A glutamate stood out among the tyrosines, leucines and tryptophan of the helical binding site on the target, a CooT family nickel-binding protein from Desulfurococcaceae. Structures and binding changes alike were predicted and scored by computer, with nothing measured experimentally.

Target sequence: MCVVRVAVRGRDNYWRYTLYLWLLEVKSVLEHELGEPLEIAVLDGDSEYPELIVEGKVVGEGIPGEEGYLIEILKKALLRIRSSEKAE

Starting nanobody, numbered sequentially along its chain: QVQLQESGGGLVQAGGSLRLSCAASAATLSGYTVGWYRQAPGKERAAAAAATRSGYTVAADSVKGRFTISRDNAKNTVYLQMNSLKPEDTAVYYCAAGTLRGGGFPYWGQGTQVTVSS

In silico complex, binder last:
Amino acid sequence: MCVVRVAVRGRDNYWRYTLYLWLLEVKSVLEHELGEPLEIAVLDGDSEYPELIVEGKVVGEGIPGEEGYLIEILKKALLRIRSSEKAE
Amino acid sequence: QVQLQESGGGLVQAGGSLRLSCAASAATLSGYTVGWYRQAPGKERAAAAAATRSGYTVAADSVKGRFTISRDNAKNTVYLQMNSLKPEDTAVYYCAAGTLRGGGFPYWGQGTQVTVSS
């Protein structure tokens, strides 16, 4: 069973902390929808607004502004990344 | 709209303990992630601890092992147990609530002062 690797990278501030909490909030729902376990990491970086990283690729910066979209951002990013890897 | 009120702050000697409470009205806290933040004089507001509505708890490295967050949904209240207090824990402590879907924590209490004397 593959593990989906997600990280938040940035300065240790309000924004990185908030995105990390949001990832924890949606973890079980996303695991259920993907059928795969999720690993969430917090990484130090220089940016004030955190980078959202899926499978080693930056897929976003900052806190998503719209309600309930983090799950969709992650699902779309993973699908895109896996499609790119398949074509390689 | 969620209305939050902190209580339990005060003056305490270094090494002592306090328990802060965050009571909610106008909404049920079980539907929200609740965080405790603190702002020391001359510093930016910083995270102390949080409890996600899905059941995870986190604490900042500076307070890990000393501060514990807990929920009592029956009382619509979240607690911050602060042990082994240090003078650097002196700050105004704020309770915050949000679903994170709106970009963090839109609802904040007024704050409660914690002062730790050496």

That glutamate, Glu25, initially formed a hydrogen bond with binder Thr33 and a salt bridge with binder Arg53. Along the same helix, the binder's Tyr37, Ala47, Ala50, Tyr56, Val58, Leu100 and Phe105 together covered target Tyr14, Tyr17, Leu21, Trp22 and Leu24. Each round applied substitutions to the current lead, the best design so far, and was judged against it.

## Round 1: G31D

The CDR1 substitution G31D was superior by the score and was kept. Neither residue touched the target steadily, so the benefit was presumably indirect. Binder Arg53 gained a salt bridge to target Glu67 and binder Leu100 reached target Glu66, while binder Tyr37 lost its packing against target Tyr14.

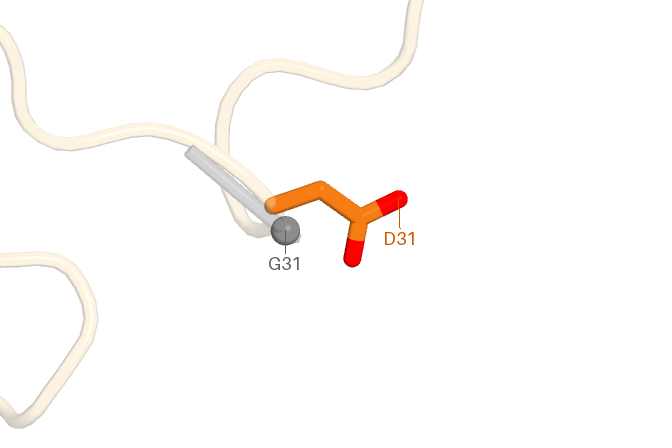
G31D, with the old residue gray and the new one orange; target residues, blue in close-ups, were too distant to draw. The close-ups each come from a single predicted structure, whose polar contacts are dashed; the description keeps to bonds found in a majority of the models.

## Round 2: Y56F

Y56F, in CDR2, proved far inferior to the current lead. The tyrosine had rested against target Leu24 and Lys27 and hydrogen-bonded to Ser28, whereas the variant could not be placed reliably. Phenylalanine lacks only the hydroxyl, suggesting that this polar group mattered at this stage.

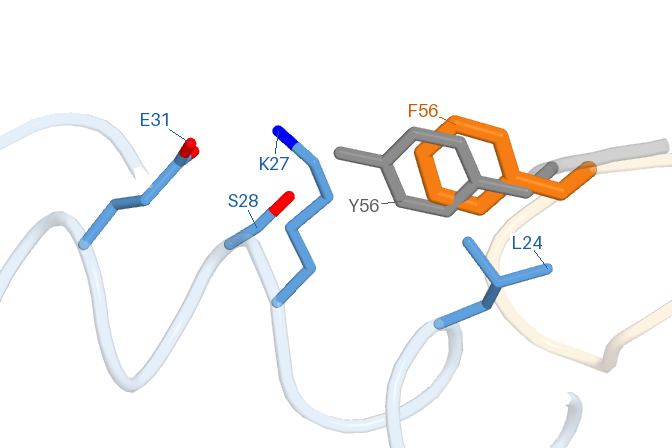
Y56F beside target Leu24, Lys27, Ser28 and Glu31.

## Round 3: R101G

With R101G in CDR3, the design scored as superior and became the current lead. The arginine had only grazed target Gly65 and Glu66, and the glycine's contacts were similarly faint. Removing the long side chain may have let the binder resettle: its Thr52 and Arg53 now packed against target Glu25 and its Tyr37 regained target Tyr14, although binder Thr33 and Leu100 lost some packing.

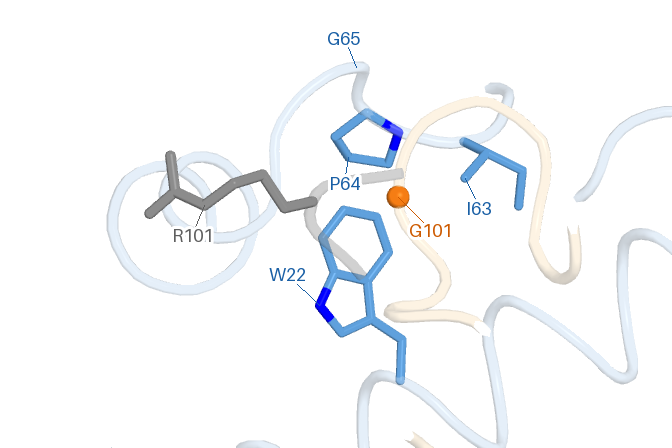
R101G near target Trp22, Ile63, Pro64 and Gly65, with the old binder overlaid on the new pose.

## Round 4: G102K

G102K gave an inferior design and was discarded. The CDR3 glycine had made a main-chain hydrogen bond with the backbone of target Pro64, but lysine merely brushed target Gly65. Binder Leu100 also lost contact with target Thr18, so the lysine apparently disturbed the loop without compensation.

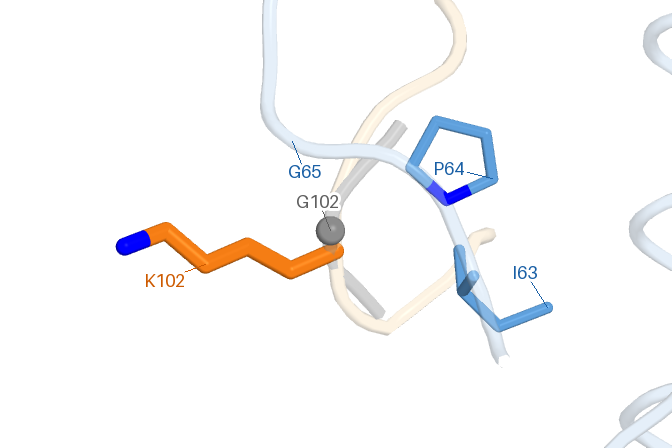
G102K next to target Ile63, Pro64 and Gly65.

## Round 5: T52Y

By the score, T52Y was far inferior. The CDR2 threonine had packed against target Glu25, and with tyrosine no dependable binding mode emerged. An aromatic ring was probably too large so close to the helix.

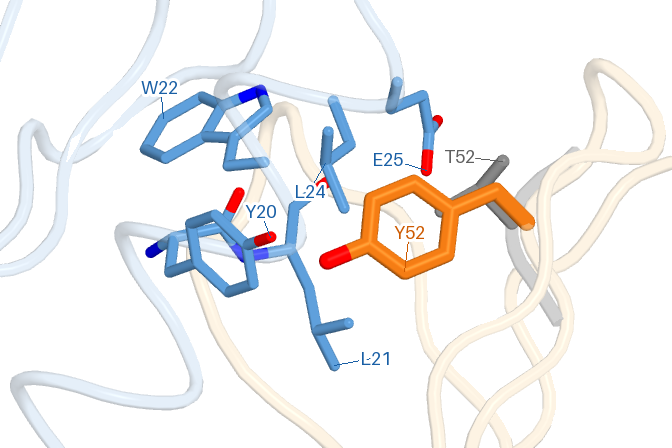
T52Y overlaid on the earlier design's pose, with target Tyr20, Leu21, Trp22, Leu24 and Glu25.

## Round 6: L100S and G102T

Together, the CDR3 substitutions L100S and G102T were far superior, and both were carried forward. Leucine had lain against target Thr18, Leu21 and Trp22. Serine kept the Trp22 contact and hydrogen-bonded to target Glu25 through both backbone and hydroxyl, an arrangement well suited to a carboxylate.

Binder Thr102 gave up the glycine's bond to target Pro64 and only skimmed Trp22 and Gly65. Binder Gly103 moved its backbone hydrogen bond from target Tyr14 to Trp22, while binder Thr33 and Thr52 gained packing on target Trp22 and Leu24, respectively. The new bonds to Glu25 offered a plausible explanation, but neither substitution was tested alone.

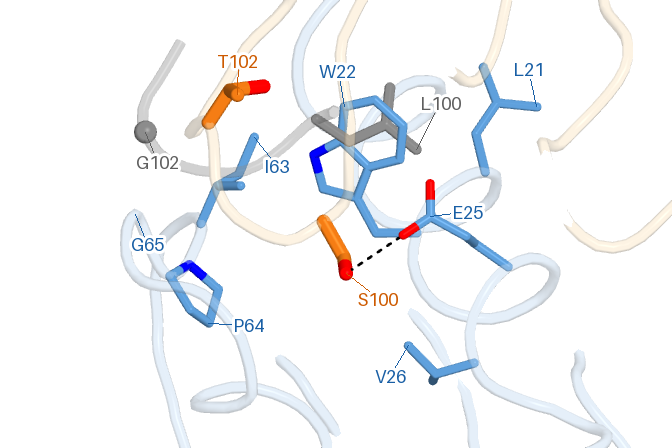
L100S and G102T among target Leu21, Trp22, Glu25, Pro64 and Gly65.

## Round 7: T33H

T33H left the design far inferior to the current lead. This CDR1 threonine had both touched target Trp22 and hydrogen-bonded to Glu25, and the variant had no trustworthy pose. Histidine can also donate a hydrogen bond, but its ring probably did not fit the same space.

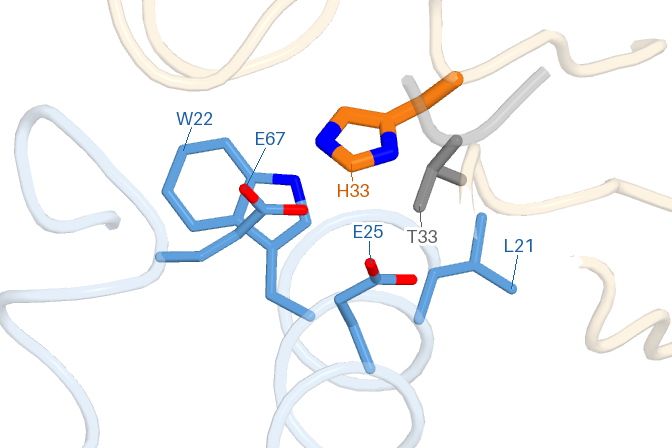
T33H with target Leu21, Trp22, Glu25 and Glu67.

## Round 8: S100K and G103Y

The pairing of S100K with G103Y scored as far inferior. Binder Ser100 had bonded to target Glu25, and the backbone of binder Gly103 to target Trp22, but the new complex was too uncertain to interpret. Loss of the hydroxyl, crowding in CDR3, or both could have been responsible.

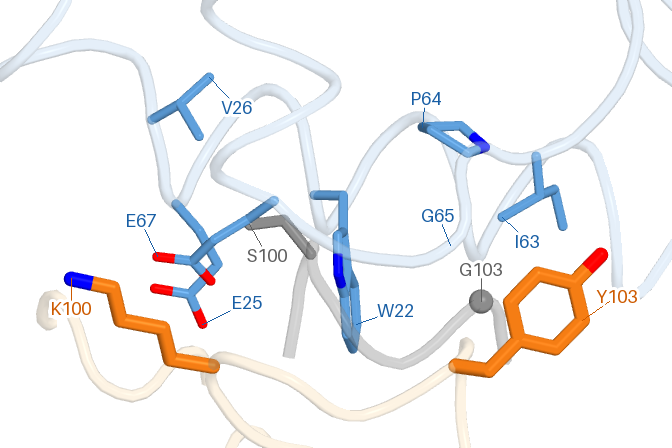
S100K and G103Y near target Trp22, Glu25, Pro64 and Glu67.

## Round 9: S54P and G103I

A variant carrying S54P in CDR2 and G103I in CDR3 was inferior by the score. Proline still touched target Glu25 but could not donate the serine's hydrogen bonds to the backbone of Leu24 and Glu25. Isoleucine packed against target Trp15 and Gly65, while the glycine's backbone bond to target Trp22 passed to binder Thr102. The lost CDR2 bonds may have outweighed the new packing, though the two effects were not separated.

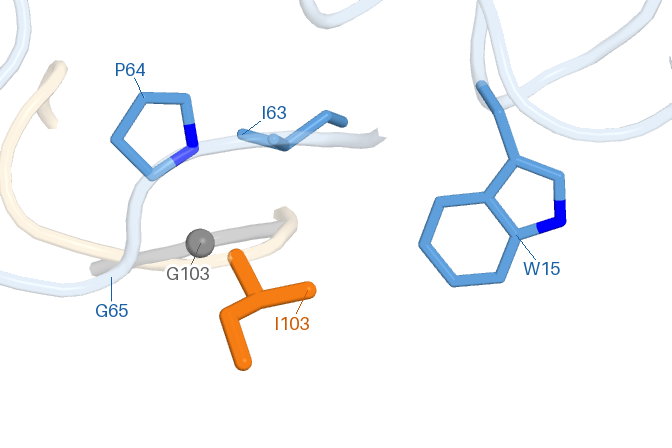
G103I beside target Trp15, Ile63, Pro64 and Gly65.

## Round 10: G104H

G104H, further along CDR3, was far inferior. Glycine had lightly touched target Tyr14, Thr18 and Trp22, whereas histidine leaned on Tyr14. Binder Ala50 and Val58 gained contacts with target Tyr17 and binder Thr52 lost target Leu24, hinting that the added bulk shifted the binder unfavorably.

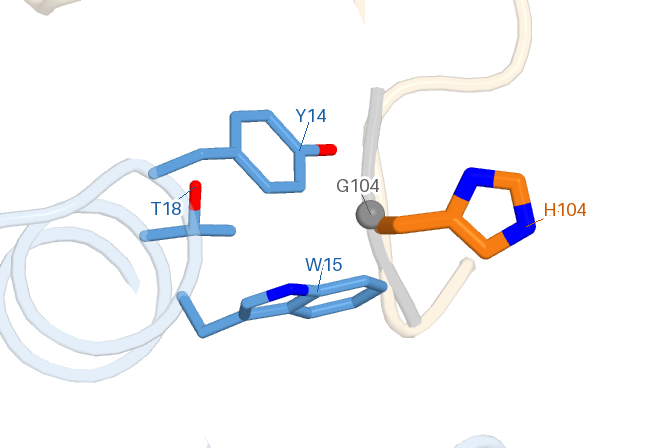
G104H facing target Tyr14, Trp15 and Thr18.

## Round 11: S100F and G101R

Combining S100F with G101R produced an inferior design. Phenylalanine packed against target Trp22, Glu25, Val26 and Ile71 and kept the backbone bond to Glu25, but lacked the serine's side-chain bond. Arginine formed a main-chain hydrogen bond with target Glu66, which glycine had scarcely touched, while binder Arg53 lost its salt bridge to target Glu67. Broader packing seemingly did not repay the polar losses, though neither substitution could be blamed alone.

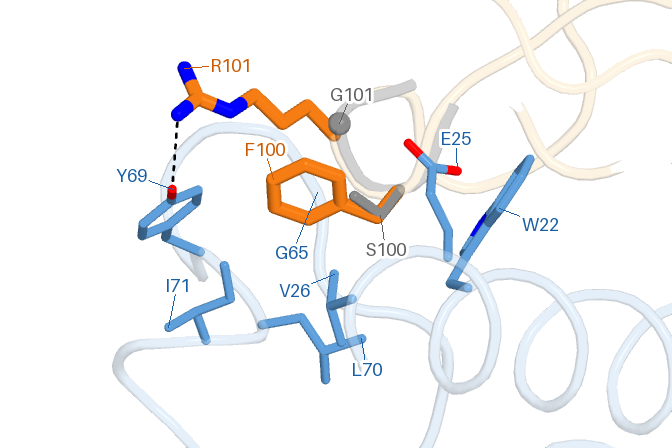
S100F and G101R with target Trp22, Glu25, Val26, Gly65 and Ile71.

## Round 12: A50W

The score marked A50W as far inferior. The CDR2 alanine had sat directly against target Leu21, and the variant found no convincing placement. A space that suited a methyl group was probably too tight for an indole.

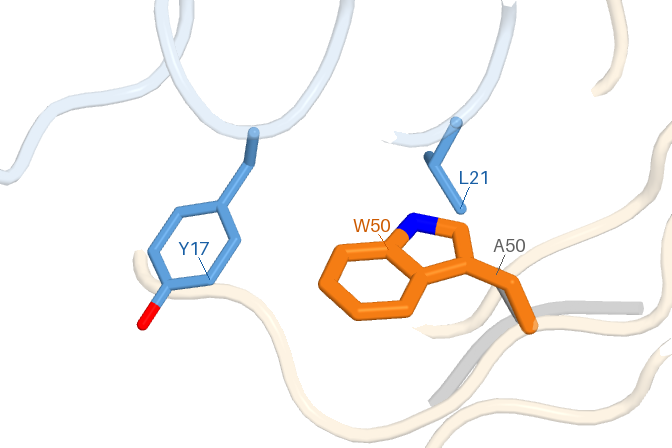
A50W opposite target Tyr17 and Leu21.

## Round 13: T52N

T52N was far inferior to the current lead. Threonine had packed against target Leu24 and Glu25, which asparagine hardly reached. Binder Arg53 lost its packing on Glu25 and its salt bridge to target Glu67, and binder Ser54 lost its bond to the Glu25 backbone, although binder Trp108 gained contact with target Tyr14. Since tyrosine had also fared badly here, threonine's compact, branched shape seemed to help seat CDR2.

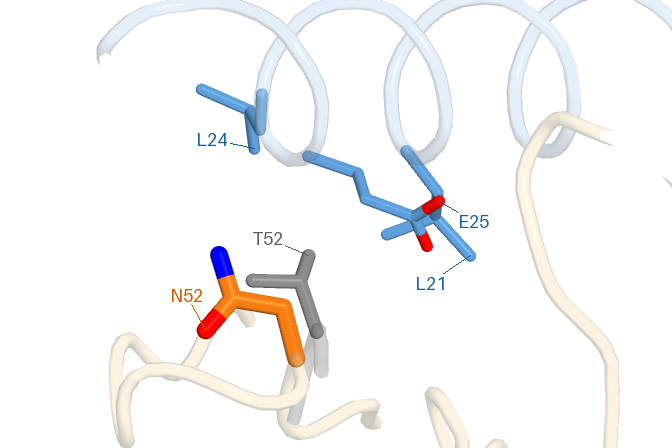
T52N alongside target Leu21, Leu24 and Glu25.

## Round 14: G101P

Introducing G101P made the design far inferior. Glycine had only brushed target Gly65, Glu66 and Glu67, yet proline left the pose unresolved. As glycine had also outscored arginine, this position probably benefited from backbone freedom more than from contact.

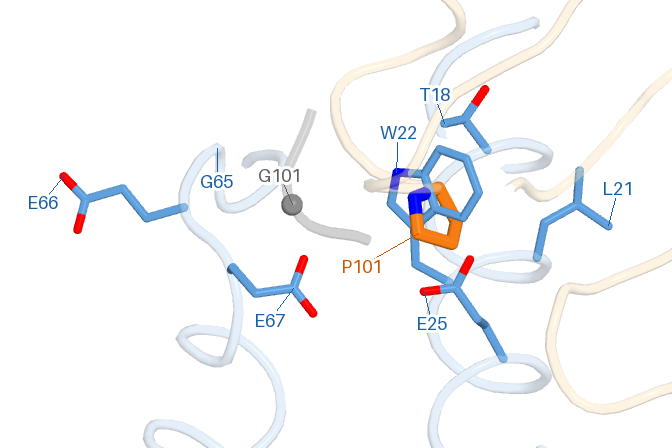
G101P overlaid on the earlier design's pose, near target Trp22, Glu25, Gly65, Glu66 and Glu67.

## Round 15: F105I

F105I was about equal by the score and was not adopted. The CDR3 phenylalanine had packed against target Tyr14, Thr18, Leu21 and Trp22, with a backbone bond to Tyr14, while isoleucine merely grazed Tyr14 and Trp15. Binder Thr33 exchanged target Trp22 and Glu25 for Leu21, and binder Thr52 lost target Leu24. New framework contacts may have compensated: a salt bridge from binder Glu44 to target Arg11, and a backbone hydrogen bond from binder Ala47 to target Asp12.

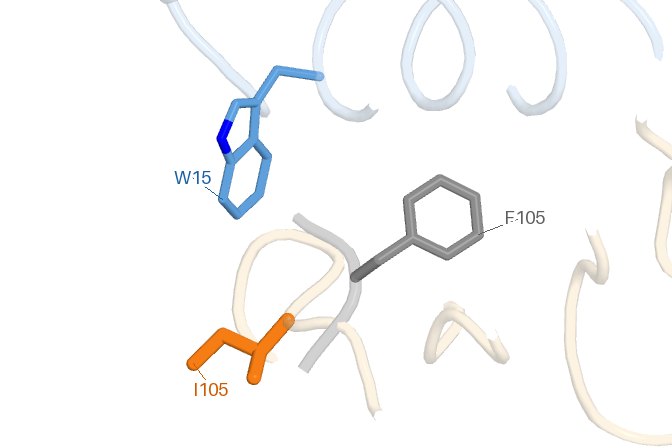
F105I near target Trp15, with the old binder overlaid on the new pose.

## Round 16: G104M

G104M came out far inferior. Methionine packed against target Trp15 in place of glycine's faint contacts with Tyr14, Thr18 and Trp22, and binder Val58 gained target Tyr17. These contacts did not explain the decline, but the similar result with histidine suggested that the loop needed glycine here.

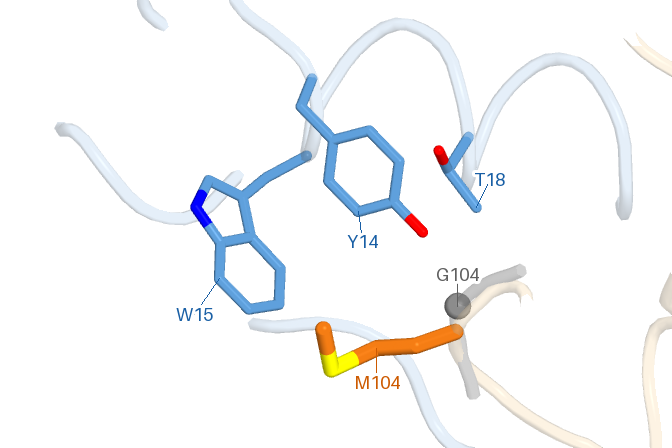
G104M with target Tyr14, Trp15 and Thr18.

## Round 17: T52R

Against the current lead, T52R was far inferior. Threonine's packing on target Leu24 and Glu25 gave way to a complex that could not be modelled with confidence. Although arginine complements glutamate in charge, it was probably too long for this close approach.

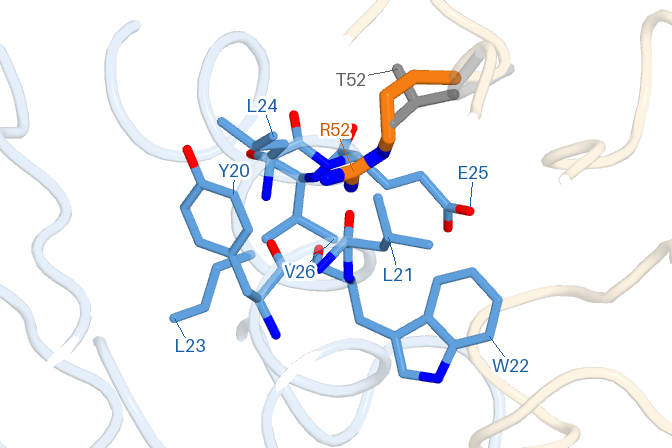
T52R overlaid on the earlier design's pose, with target residues Tyr20 through Val26.

## What the predictions favored

The best design came from round 6 and carried G31D, L100S, R101G and G102T. It was far superior to the start by the score, and its interface was predicted with confidence.

Final sequence: QVQLQESGGGLVQAGGSLRLSCAASAATLSDYTVGWYRQAPGKERAAAAAATRSGYTVAADSVKGRFTISRDNAKNTVYLQMNSLKPEDTAVYYCAAGTSGTGGFPYWGQGTQVTVSS

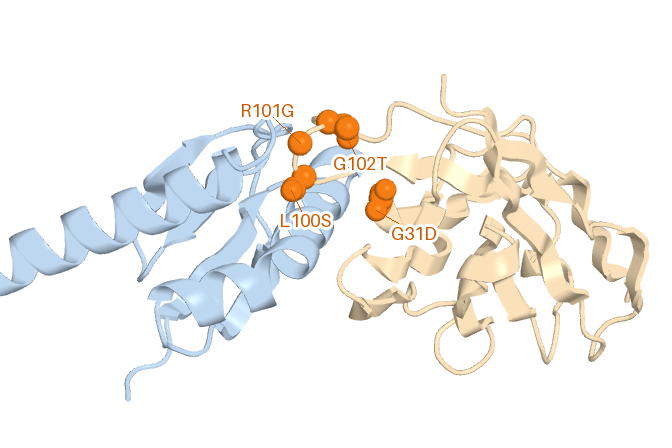
The final complex, with the target pale blue, the binder pale orange and side chains that differ from the start as orange spheres.

The predictions favored a binder that surrounded target Glu25 with compact hydrogen-bond donors, namely Thr33, Ser54 and Ser100, while its Arg53 bridged target Glu25 and Glu67. Close to the helix they preferred small residues, Ala50 and Thr52. The binder's Tyr37, Ala47, Tyr56, Val58 and Phe105 covered the helix's aromatic and aliphatic surface, with tyrosine preferred over phenylalanine at position 56 and isoleucine tolerated at 105 in an altered pose.

In CDR3, predicted binding was best with glycine at positions 101, 103 and 104, and with the backbone of Gly103 bonded to target Trp22. The changes to avoid were larger side chains at binder positions 33, 50, 52 and 104, proline at 101, and combinations that traded hydrogen bonds around target Glu25 for extra hydrophobic packing.